# Mutating a minibinder against a CinA domain

The starting design is an 88-residue minibinder that rests two helices and their connecting loop against its target, a competence/damage-inducible protein CinA domain from Actinomycetaceae.

Target sequence: MPVEEAVELIQQCSLNHVTVSVAESLTGGKLCSTLVDVPGVSAVLLGGVCTYDTKLKAQILGVDPSLLQSFGPVDRRVAIQMARGVCELTGSDLGIATTGVAGPGPQGLHPAGTVHVACVMGAVERHRLFHFMGDREAVRNQSVSAALSLAHDVLHFTRTDGND

Starting design: HRFLRFLLASLRYAYVALEFYEAEHNDAIAEDNGHATPWREFDSEMTEEDRAEERAINEIYDEIEELIMELDALLAALGGDEGEEEAA

The predicted pose of the binder on its target:
Amino acid sequence: MPVEEAVELIQQCSLNHVTVSVAESLTGGKLCSTLVDVPGVSAVLLGGVCTYDTKLKAQILGVDPSLLQSFGPVDRRVAIQMARGVCELTGSDLGIATTGVAGPGPQGLHPAGTVHVACVMGAVERHRLFHFMGDREAVRNQSVSAALSLAHDVLHFTRTDGND
Amino acid sequence: HRFLRFLLASLRYAYVALEFYEAEHNDAIAEDNGHATPWREFDSEMTEEDRAEERAINEIYDEIEELIMELDALLAALGGDEGEEEAA
């Protein structure tokens, strides 16, 4: 059964002629797969990449190597650059990125459950940091839900006449 | 180089602490508006006070990030400069 958040996002993107691409790390393809579950997605989703290894974030998505060296892959600016990079790579209007620590162990100073999600569309860039509870699967699933929610907020913000 | 590495480590711990505060702050806003899971329509539920605090937090992030990047670059340059002194 398609996830309600994914159905709503795809419907709104379709209505507004917005294309979507995703850049995943800890979610490992779950975000892309969740979107693919929605009937009619081929009109909206251009694709996704899973830059699981840190250097691929620079190689494939153009994330700043100095940023990766200084902060590693679990960082707010890395997430934003991943989202922007996938838009540039695929030509999509909306880019959604996830990077973080699924667990069970920490990564450097970041405990398991530390997740950055980012979403970009045109001049709008949004980011949120979470410390999700639960095991590896729970963290990855919550990351997908959070990424979809952030994408919905970005799409809604850019559509309103108020530009709030 | 020992002092600079200590300072860099201290800034990295402060940065992580700020990240933890940010996540707790976001969870508090979501709870105040009755959300049981990660926030939805978060921007529309923020007060002007919440927005001002978010701007202040982002400014602090930017300053700490810049210091960390500068210290990393300085430490890398000092390691490389050791060879240049021998050549001179």
């Amino acid at each position: 059964m398609p996830v309600e958040e994914a159905v709503e996002l795809i419907q709104q993107c379709s209505l507004n002629h917005v294309t979507v691409s995703v850049a995943e790390s800890l979610t490992g393809g779950k975000l892309c797969s969740t979107l693919v579950d929605v009937p009619g997605v081929s009109a909206v989703l251009l694709g996704g990449v899973c830059t699981y290894d840190t250097k691929l974030k620079a190689q494939i998505l153009g994330v700043d190597p100095s940023l990766l060296q200084s902060f590693g892959p679990v960082d707010r600016r890395v997430a934003i650059q991943m989202a922007r990079g996938v838009c540039e790579l695929t030509g999509s209007d909306l880019g959604i990125a996830t990077t973080g620590v699924a667990g069970p162990g920490p990564q450097g100073l970041h405990p398991a459950g530390t997740v950055h999600v980012a979403c970009v569309m045109g001049a709008v860039e949004r980011h949120r940091l979470f410390h999700f509870m639960g095991d590896r699967e729970a963290v990855r699933n919550q990351s997908v839900s959070a990424a979809l929610s952030l994408a919905h907020d970005v799409l809604h913000f850019t559509r309103t006449d108020g530009n709030d | 180089h020992r002092f600079l590495r200590f300072l860099l480590a201290s800034l990295r711990y402060a940065y992580v602490a700020l990240e933890f505060y940010e996540a707790e702050h976001n969870d508090a806003i979501a709870e105040d508006n009755g959300h049981a899971t990660p926030w939805r329509e978060f921007d529309s539920e923020m007060t002007e006070e919440d927005r001002a605090e978010e701007r202040a937090i982002n400014e602090i992030y930017d300053e700490i990030e810049e210091l960390i990047m500068e210290l990393d670059a300085l430490l890398a340059a000092l390691g490389g400069d050791e060879g240049e002194e021998e050549a001179a």

Helix 1 runs past target Phe71, Leu109 and Leu129, the loop lies over target Arg128 and Phe130, and helix 2 faces target Phe71, Arg76 and Arg77. Residues not marked as the target's belong to the binder.

All structures and outcomes come from computation, not experiment. Each variant is compared with the parent sequence, meaning the best design so far.

## Variant 1

Problem: Ile68 in helix 2 rests against target Phe71. Is the Ile68 to Leu variant predicted to out-bind the parent sequence?

Solution: No, it falls short, and Ile68 stays. The variant cannot be placed reliably on the target, so its contacts offer no explanation.

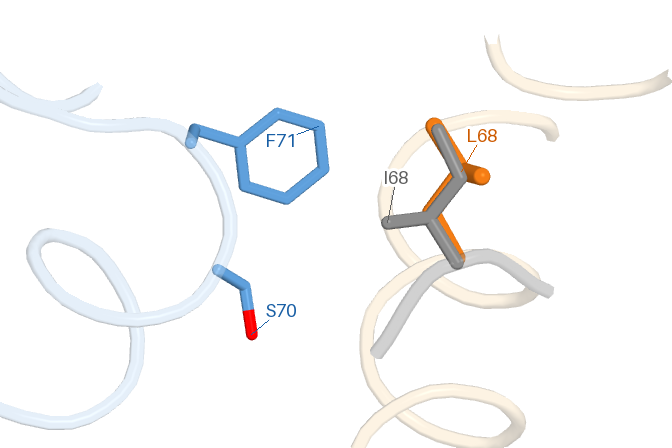
Ile68 to Leu near target Ser70 and Phe71, with the old side chain gray, the new one orange and target residues blue. The close-ups each come from a single predicted structure, whose polar contacts are dashed; the text goes by what most predictions agree on, which may be fewer bonds.

## Variant 2

Problem: Glu65 in helix 2 touches target Phe71 and forms salt bridges with target Arg76 and Arg77, but lies near the target's like-charged Asp75. Judge Glu65 to Phe: does predicted binding drop?

Solution: No, it climbs, and Phe65 is carried forward. The ring packs against target Leu67, Phe71 and Arg77. Covering this nonpolar patch and removing a repulsion probably outweigh the lost salt bridges.

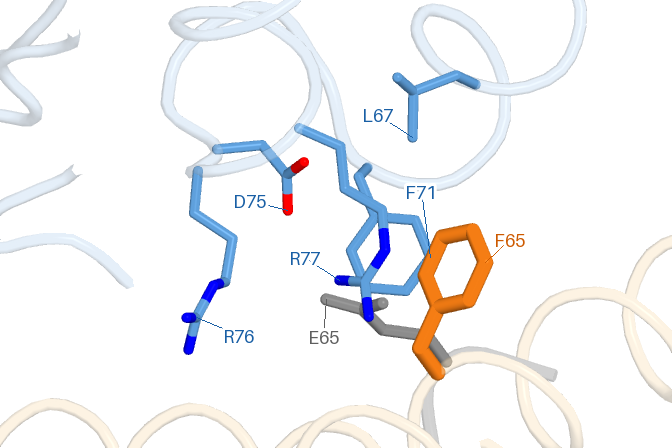
Glu65 to Phe among target Leu67, Phe71, Asp75, Arg76 and Arg77.

## Variant 3

Problem: Asp43 in the loop forms salt bridges with target Arg126 and Arg128. With Asp43 to Glu, is modelled binding stronger or weaker?

Solution: Neither; it is about equal, so Asp43 remains. Glu43 pairs only with target Arg128 and touches the target's acidic Asp153. The exact pairing here seems to matter little.

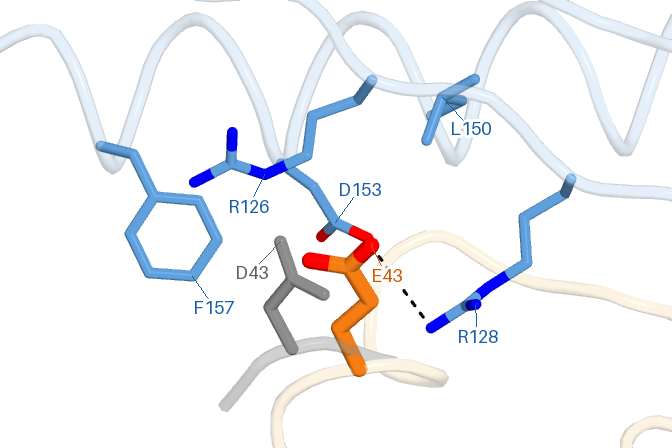
Asp43 to Glu beside target Arg126, Arg128 and Asp153.

## Variant 4

Problem: Glu41 in the loop only grazes target Asp153. Categorise the predicted effect of Glu41 to Val: affinity-enhancing, affinity-reducing or affinity-neutral.

Solution: Affinity-enhancing in the model, so Val41 is kept. Valine makes hardly any contact itself, but Glu19 gains a hydrogen bond to target His110, Pro38 meets target Phe130, and Arg40 pairs with target Glu5, while Phe42 loses some packing. The benefit may come from the loop settling differently.

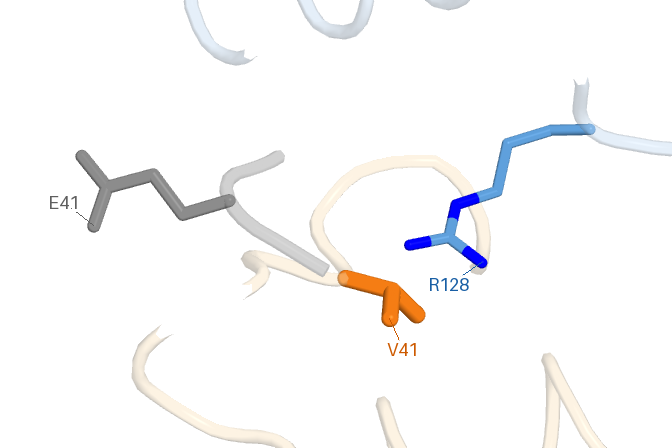
Glu41 to Val near target Arg128, with the old binder laid onto the new pose.

## Variant 5

Problem: In the new parent sequence, Asp43 still bridges target Arg126 and Arg128, close to target Asp153. Does Asp43 to Glu now show enhanced computed affinity?

Solution: No, it is comparable, and Asp43 stays. Glu43 loses both salt bridges, and its backbone hydrogen-bonds to target Asp153, suggesting that the bridges are dispensable.

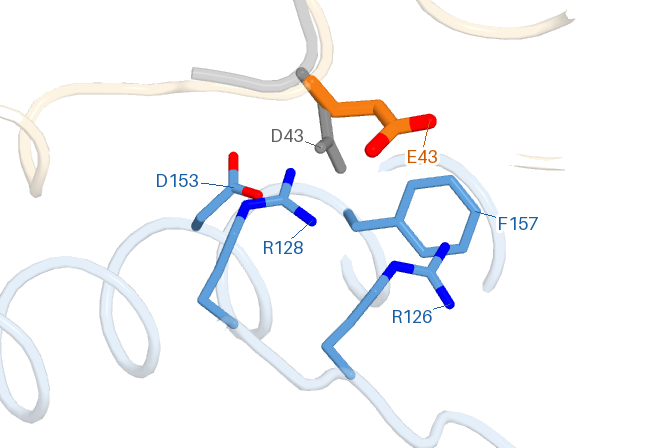
Asp43 to Glu with target Arg126, Arg128, Asp153 and Phe157.

## Variant 6

Problem: Trp39 in the loop nestles among target Phe130, Phe132, Gln142, Ser145 and Ala146. Is Trp39 to Tyr expected to strengthen binding?

Solution: No, predicted binding stays about the same, and Trp39 remains. Tyrosine keeps every partner but target Gln142, although helix 1 sheds some contacts. A smaller aromatic ring apparently fills this site adequately.

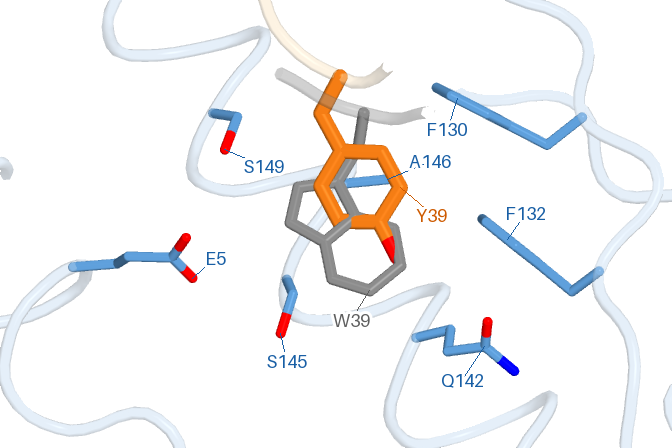
Trp39 to Tyr among target Phe130, Phe132, Gln142, Ser145 and Ala146.

## Variant 7

Problem: Asp43 offers its negative charge to target Arg126 and Arg128. Can the bulky, uncharged Asp43 to Trp variant out-bind the parent sequence in the model?

Solution: No, it ties and is set aside. Trp43 makes only a backbone hydrogen bond to target Asp153. Relief from repulsion by that aspartate may offset the missing salt bridges.

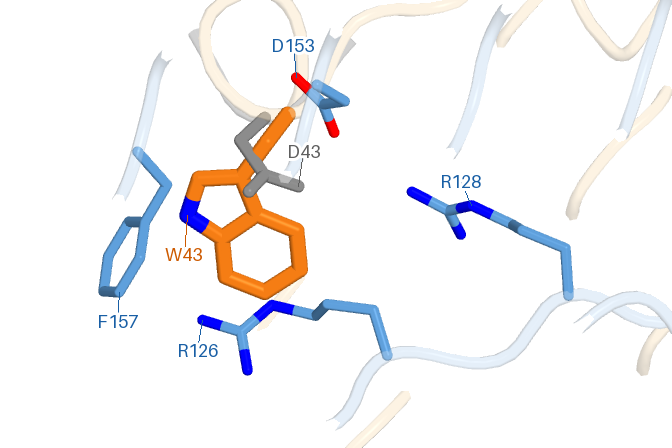
Asp43 to Trp beside target Arg126, Arg128, Asp153 and Phe157.

## Variant 8

Problem: In helix 1, Arg12 hydrogen-bonds to the backbone of target Ser70, while Tyr15 lies against target Phe71 and hydrogen-bonds to target Arg77. Judge Arg12 to Ser together with Tyr15 to Asn: does predicted binding drop?

Solution: Yes, it drops, and neither mutation is kept. Ser12 merely brushes target Leu109, Asn15 scarcely reaches target Phe71, and Phe65 loses target Leu67. The new side chains are probably too short, though their effects cannot be separated.

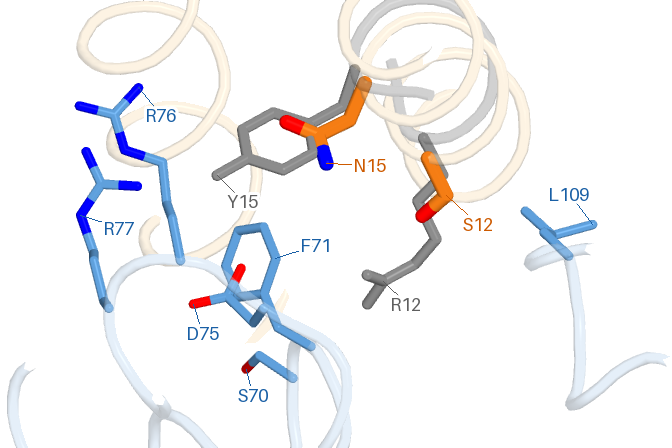
Arg12 to Ser and Tyr15 to Asn near target Ser70, Phe71, Arg77 and Leu109.

## Variant 9

Problem: Glu19 in helix 1 hydrogen-bonds to target His110, touches target Leu129 and sits near the target's acidic Asp75. Does Glu19 to His make computed binding stronger or weaker?

Solution: Weaker, so Glu19 stays. His19 retains only the contact with target Leu129. Losing the hydrogen bond likely costs more than escaping the nearby negative charge returns.

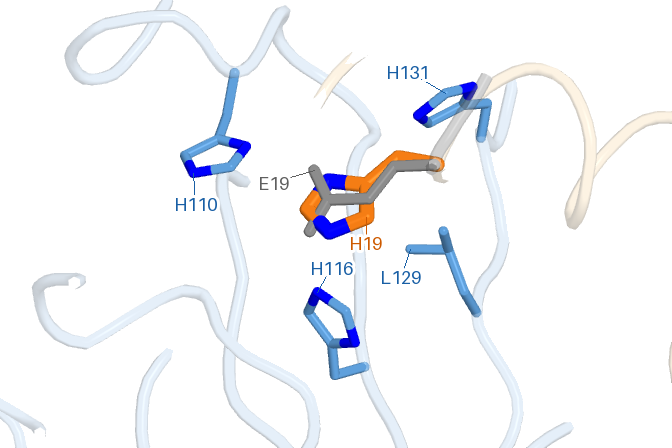
Glu19 to His among target His110, His116, Leu129 and His131.

## Variant 10

Problem: Phe65 covers target Leu67, Phe71 and Arg77. Is Phe65 to Met predicted to be affinity-enhancing, affinity-reducing or affinity-neutral?

Solution: Affinity-reducing, by prediction, so Phe65 remains. Methionine still meets target Phe71 and Arg77 but misses target Leu67. A flexible chain seems to cover this patch less well than a broad ring.

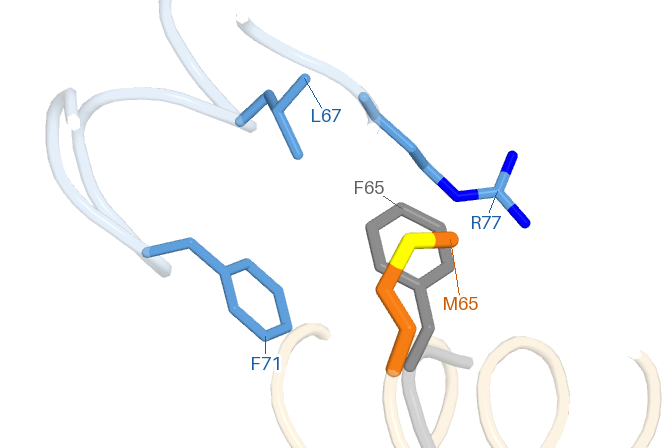
Phe65 to Met beside target Leu67, Phe71 and Arg77.

## Variant 11

Problem: Ala23 in helix 1 sits against target His131. Does Ala23 to Trp show enhanced modelled affinity over the parent sequence?

Solution: No, it is comparable, and Ala23 stays. Tryptophan adds contact with target Phe130, but Pro38 leaves that residue, and Glu19 and Asn26 lose hydrogen bonds. The gain and losses plausibly cancel.

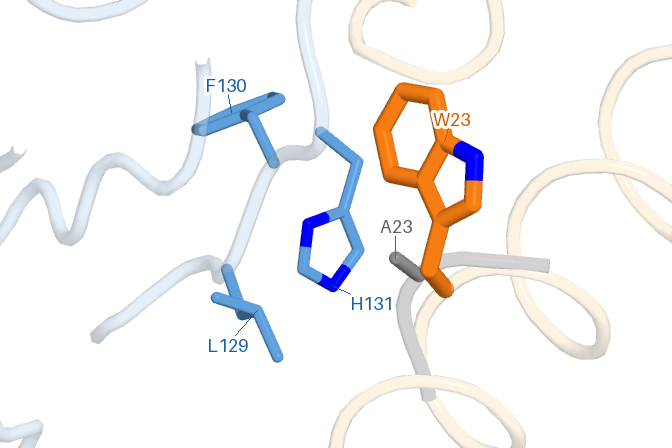
Ala23 to Trp near target Leu129, Phe130 and His131.

## Variant 12

Problem: Thr37 in the loop has no lasting contact with the target. Does Thr37 to Lys strengthen predicted binding?

Solution: Yes, it does, and Lys37 joins the parent sequence. Lysine only skims target Glu5, but Trp39 now hydrogen-bonds to that glutamate, and Asn26 and Val41 engage target Arg128, while Pro38 leaves target Phe130. Charge attraction may help position the loop.

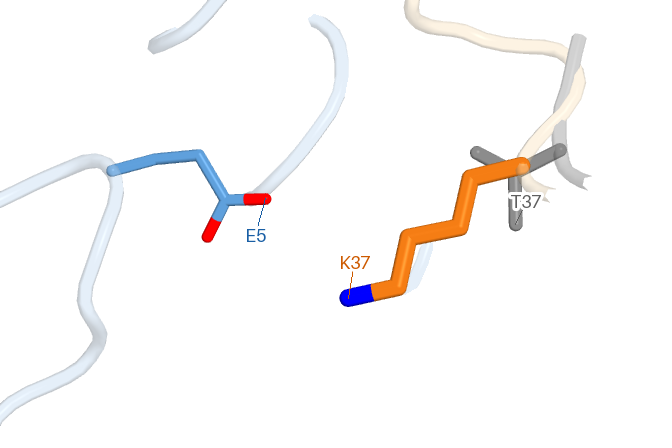
Thr37 to Lys near target Glu5.

## Variant 13

Problem: Glu22 in helix 1 forms a salt bridge with target Arg76 and leans on target Leu129. Is Glu22 to Gln expected to out-bind the parent sequence?

Solution: No, it falls short, and Glu22 remains. Glutamine makes only glancing contact with target His127 and Leu129, and Asn26 loses its hydrogen bond to target Arg128. Since the size hardly changes, the missing charge is the likely cause.

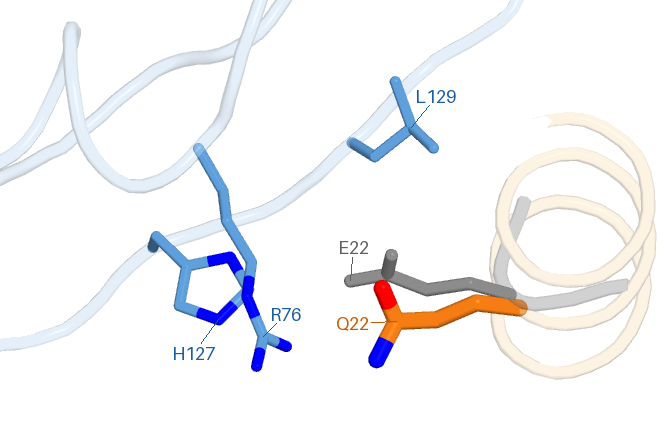
Glu22 to Gln with target Arg76, His127 and Leu129.

## Variant 14

Problem: The small Ala23 touches target His131. Judge Ala23 to Met: does computed binding drop?

Solution: Yes, it drops, so Ala23 is retained. Methionine spans target Leu129, Phe130 and His131, but Phe20 loses target His131 and Asn26 loses target Arg128. As with tryptophan, added bulk seems to disturb neighbouring contacts, here without enough compensation.

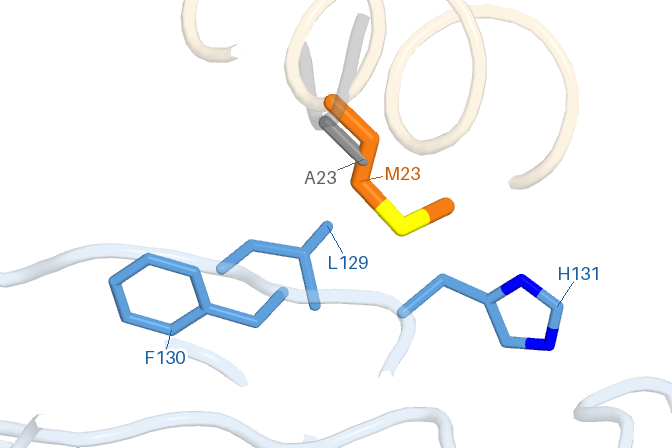
Ala23 to Met beside target Leu129, Phe130 and His131.

## Variant 15

Problem: Asp27 in helix 1 makes no consistent target contact, while Asp43 bridges target Arg126 and Arg128 and touches target Asp153. With both Asp27 to Glu and Asp43 to Glu, is predicted binding stronger or weaker?

Solution: Stronger, and both are carried forward. Glu27 still lacks a partner. Glu43 keeps target Arg126, gives up target Arg128 and reaches target Phe157, while Asn26 gains target Phe130. Asp43 to Glu alone ties in earlier parent sequences, but neither mutation is isolated in this one, so the credit belongs to the pair.

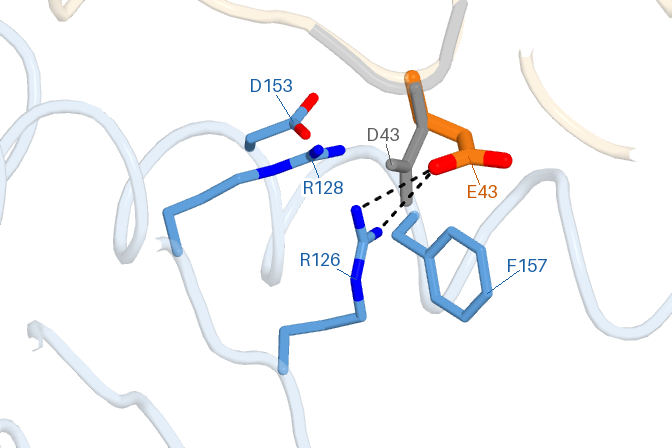
Asp43 to Glu among target Arg126, Arg128, Asp153 and Phe157.

## Variant 16

Problem: Phe65 still lies across target Leu67, Phe71 and Arg77. Categorise the modelled effect of Phe65 to Gln: affinity-enhancing, affinity-reducing or affinity-neutral.

Solution: Affinity-reducing in the model, so Phe65 stays. Glutamine touches target Phe71 and hydrogen-bonds to target Asp75 and Arg77, but Tyr15 loses its bond to that arginine. Like glutamate and methionine, it misses target Leu67, which again suggests that the ring's coverage matters.

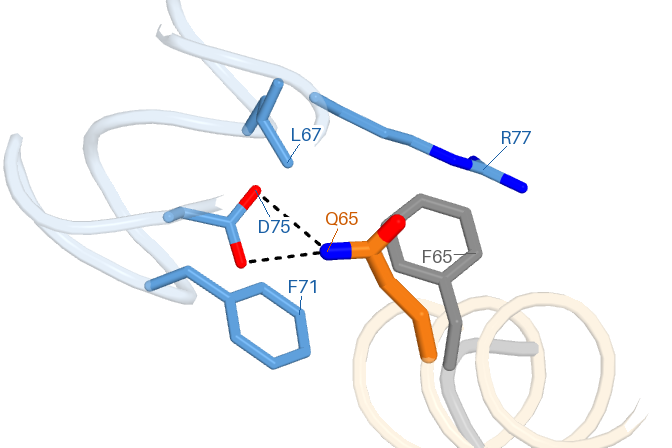
Phe65 to Gln with target Leu67, Phe71, Asp75 and Arg77.

## The best design

Variant 15 is the best overall, and its predicted binding is far better than that of the starting design. It carries Asp27 to Glu, Thr37 to Lys, Glu41 to Val, Asp43 to Glu and Glu65 to Phe, and its interface is modelled with confidence.

Final sequence: HRFLRFLLASLRYAYVALEFYEAEHNEAIAEDNGHAKPWRVFESEMTEEDRAEERAINEIYDEIFELIMELDALLAALGGDEGEEEAA

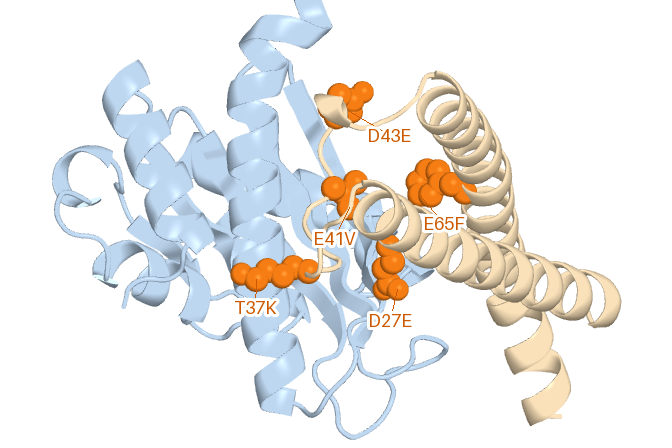
The whole final complex, with the target pale blue, the binder pale orange and side chains that differ from the start as orange spheres.

## What this target wants from a binder

Around target Leu67 and Phe71, the predictions favor an aromatic ring at binder position 65 over glutamate, methionine or glutamine, and isoleucine over leucine at 68. In helix 1, they favor keeping the long Arg12 and Tyr15 pair, with glutamates at 19 and 22 to meet target His110 and Arg76. Alanine suffices at 23, where bulk ties at best.

In the loop, they favor valine over glutamate at 41 and a lysine at 37, near target Glu5. Either tryptophan or tyrosine serves at 39, against target Phe130 and Phe132. Position 43 is tolerant, and glutamate there comes out ahead alongside Glu27.

The changes to avoid, according to these predictions, are shortening Arg12 and Tyr15 together, removing the charge at 19 or 22, and trading the ring at 65 for polar contacts.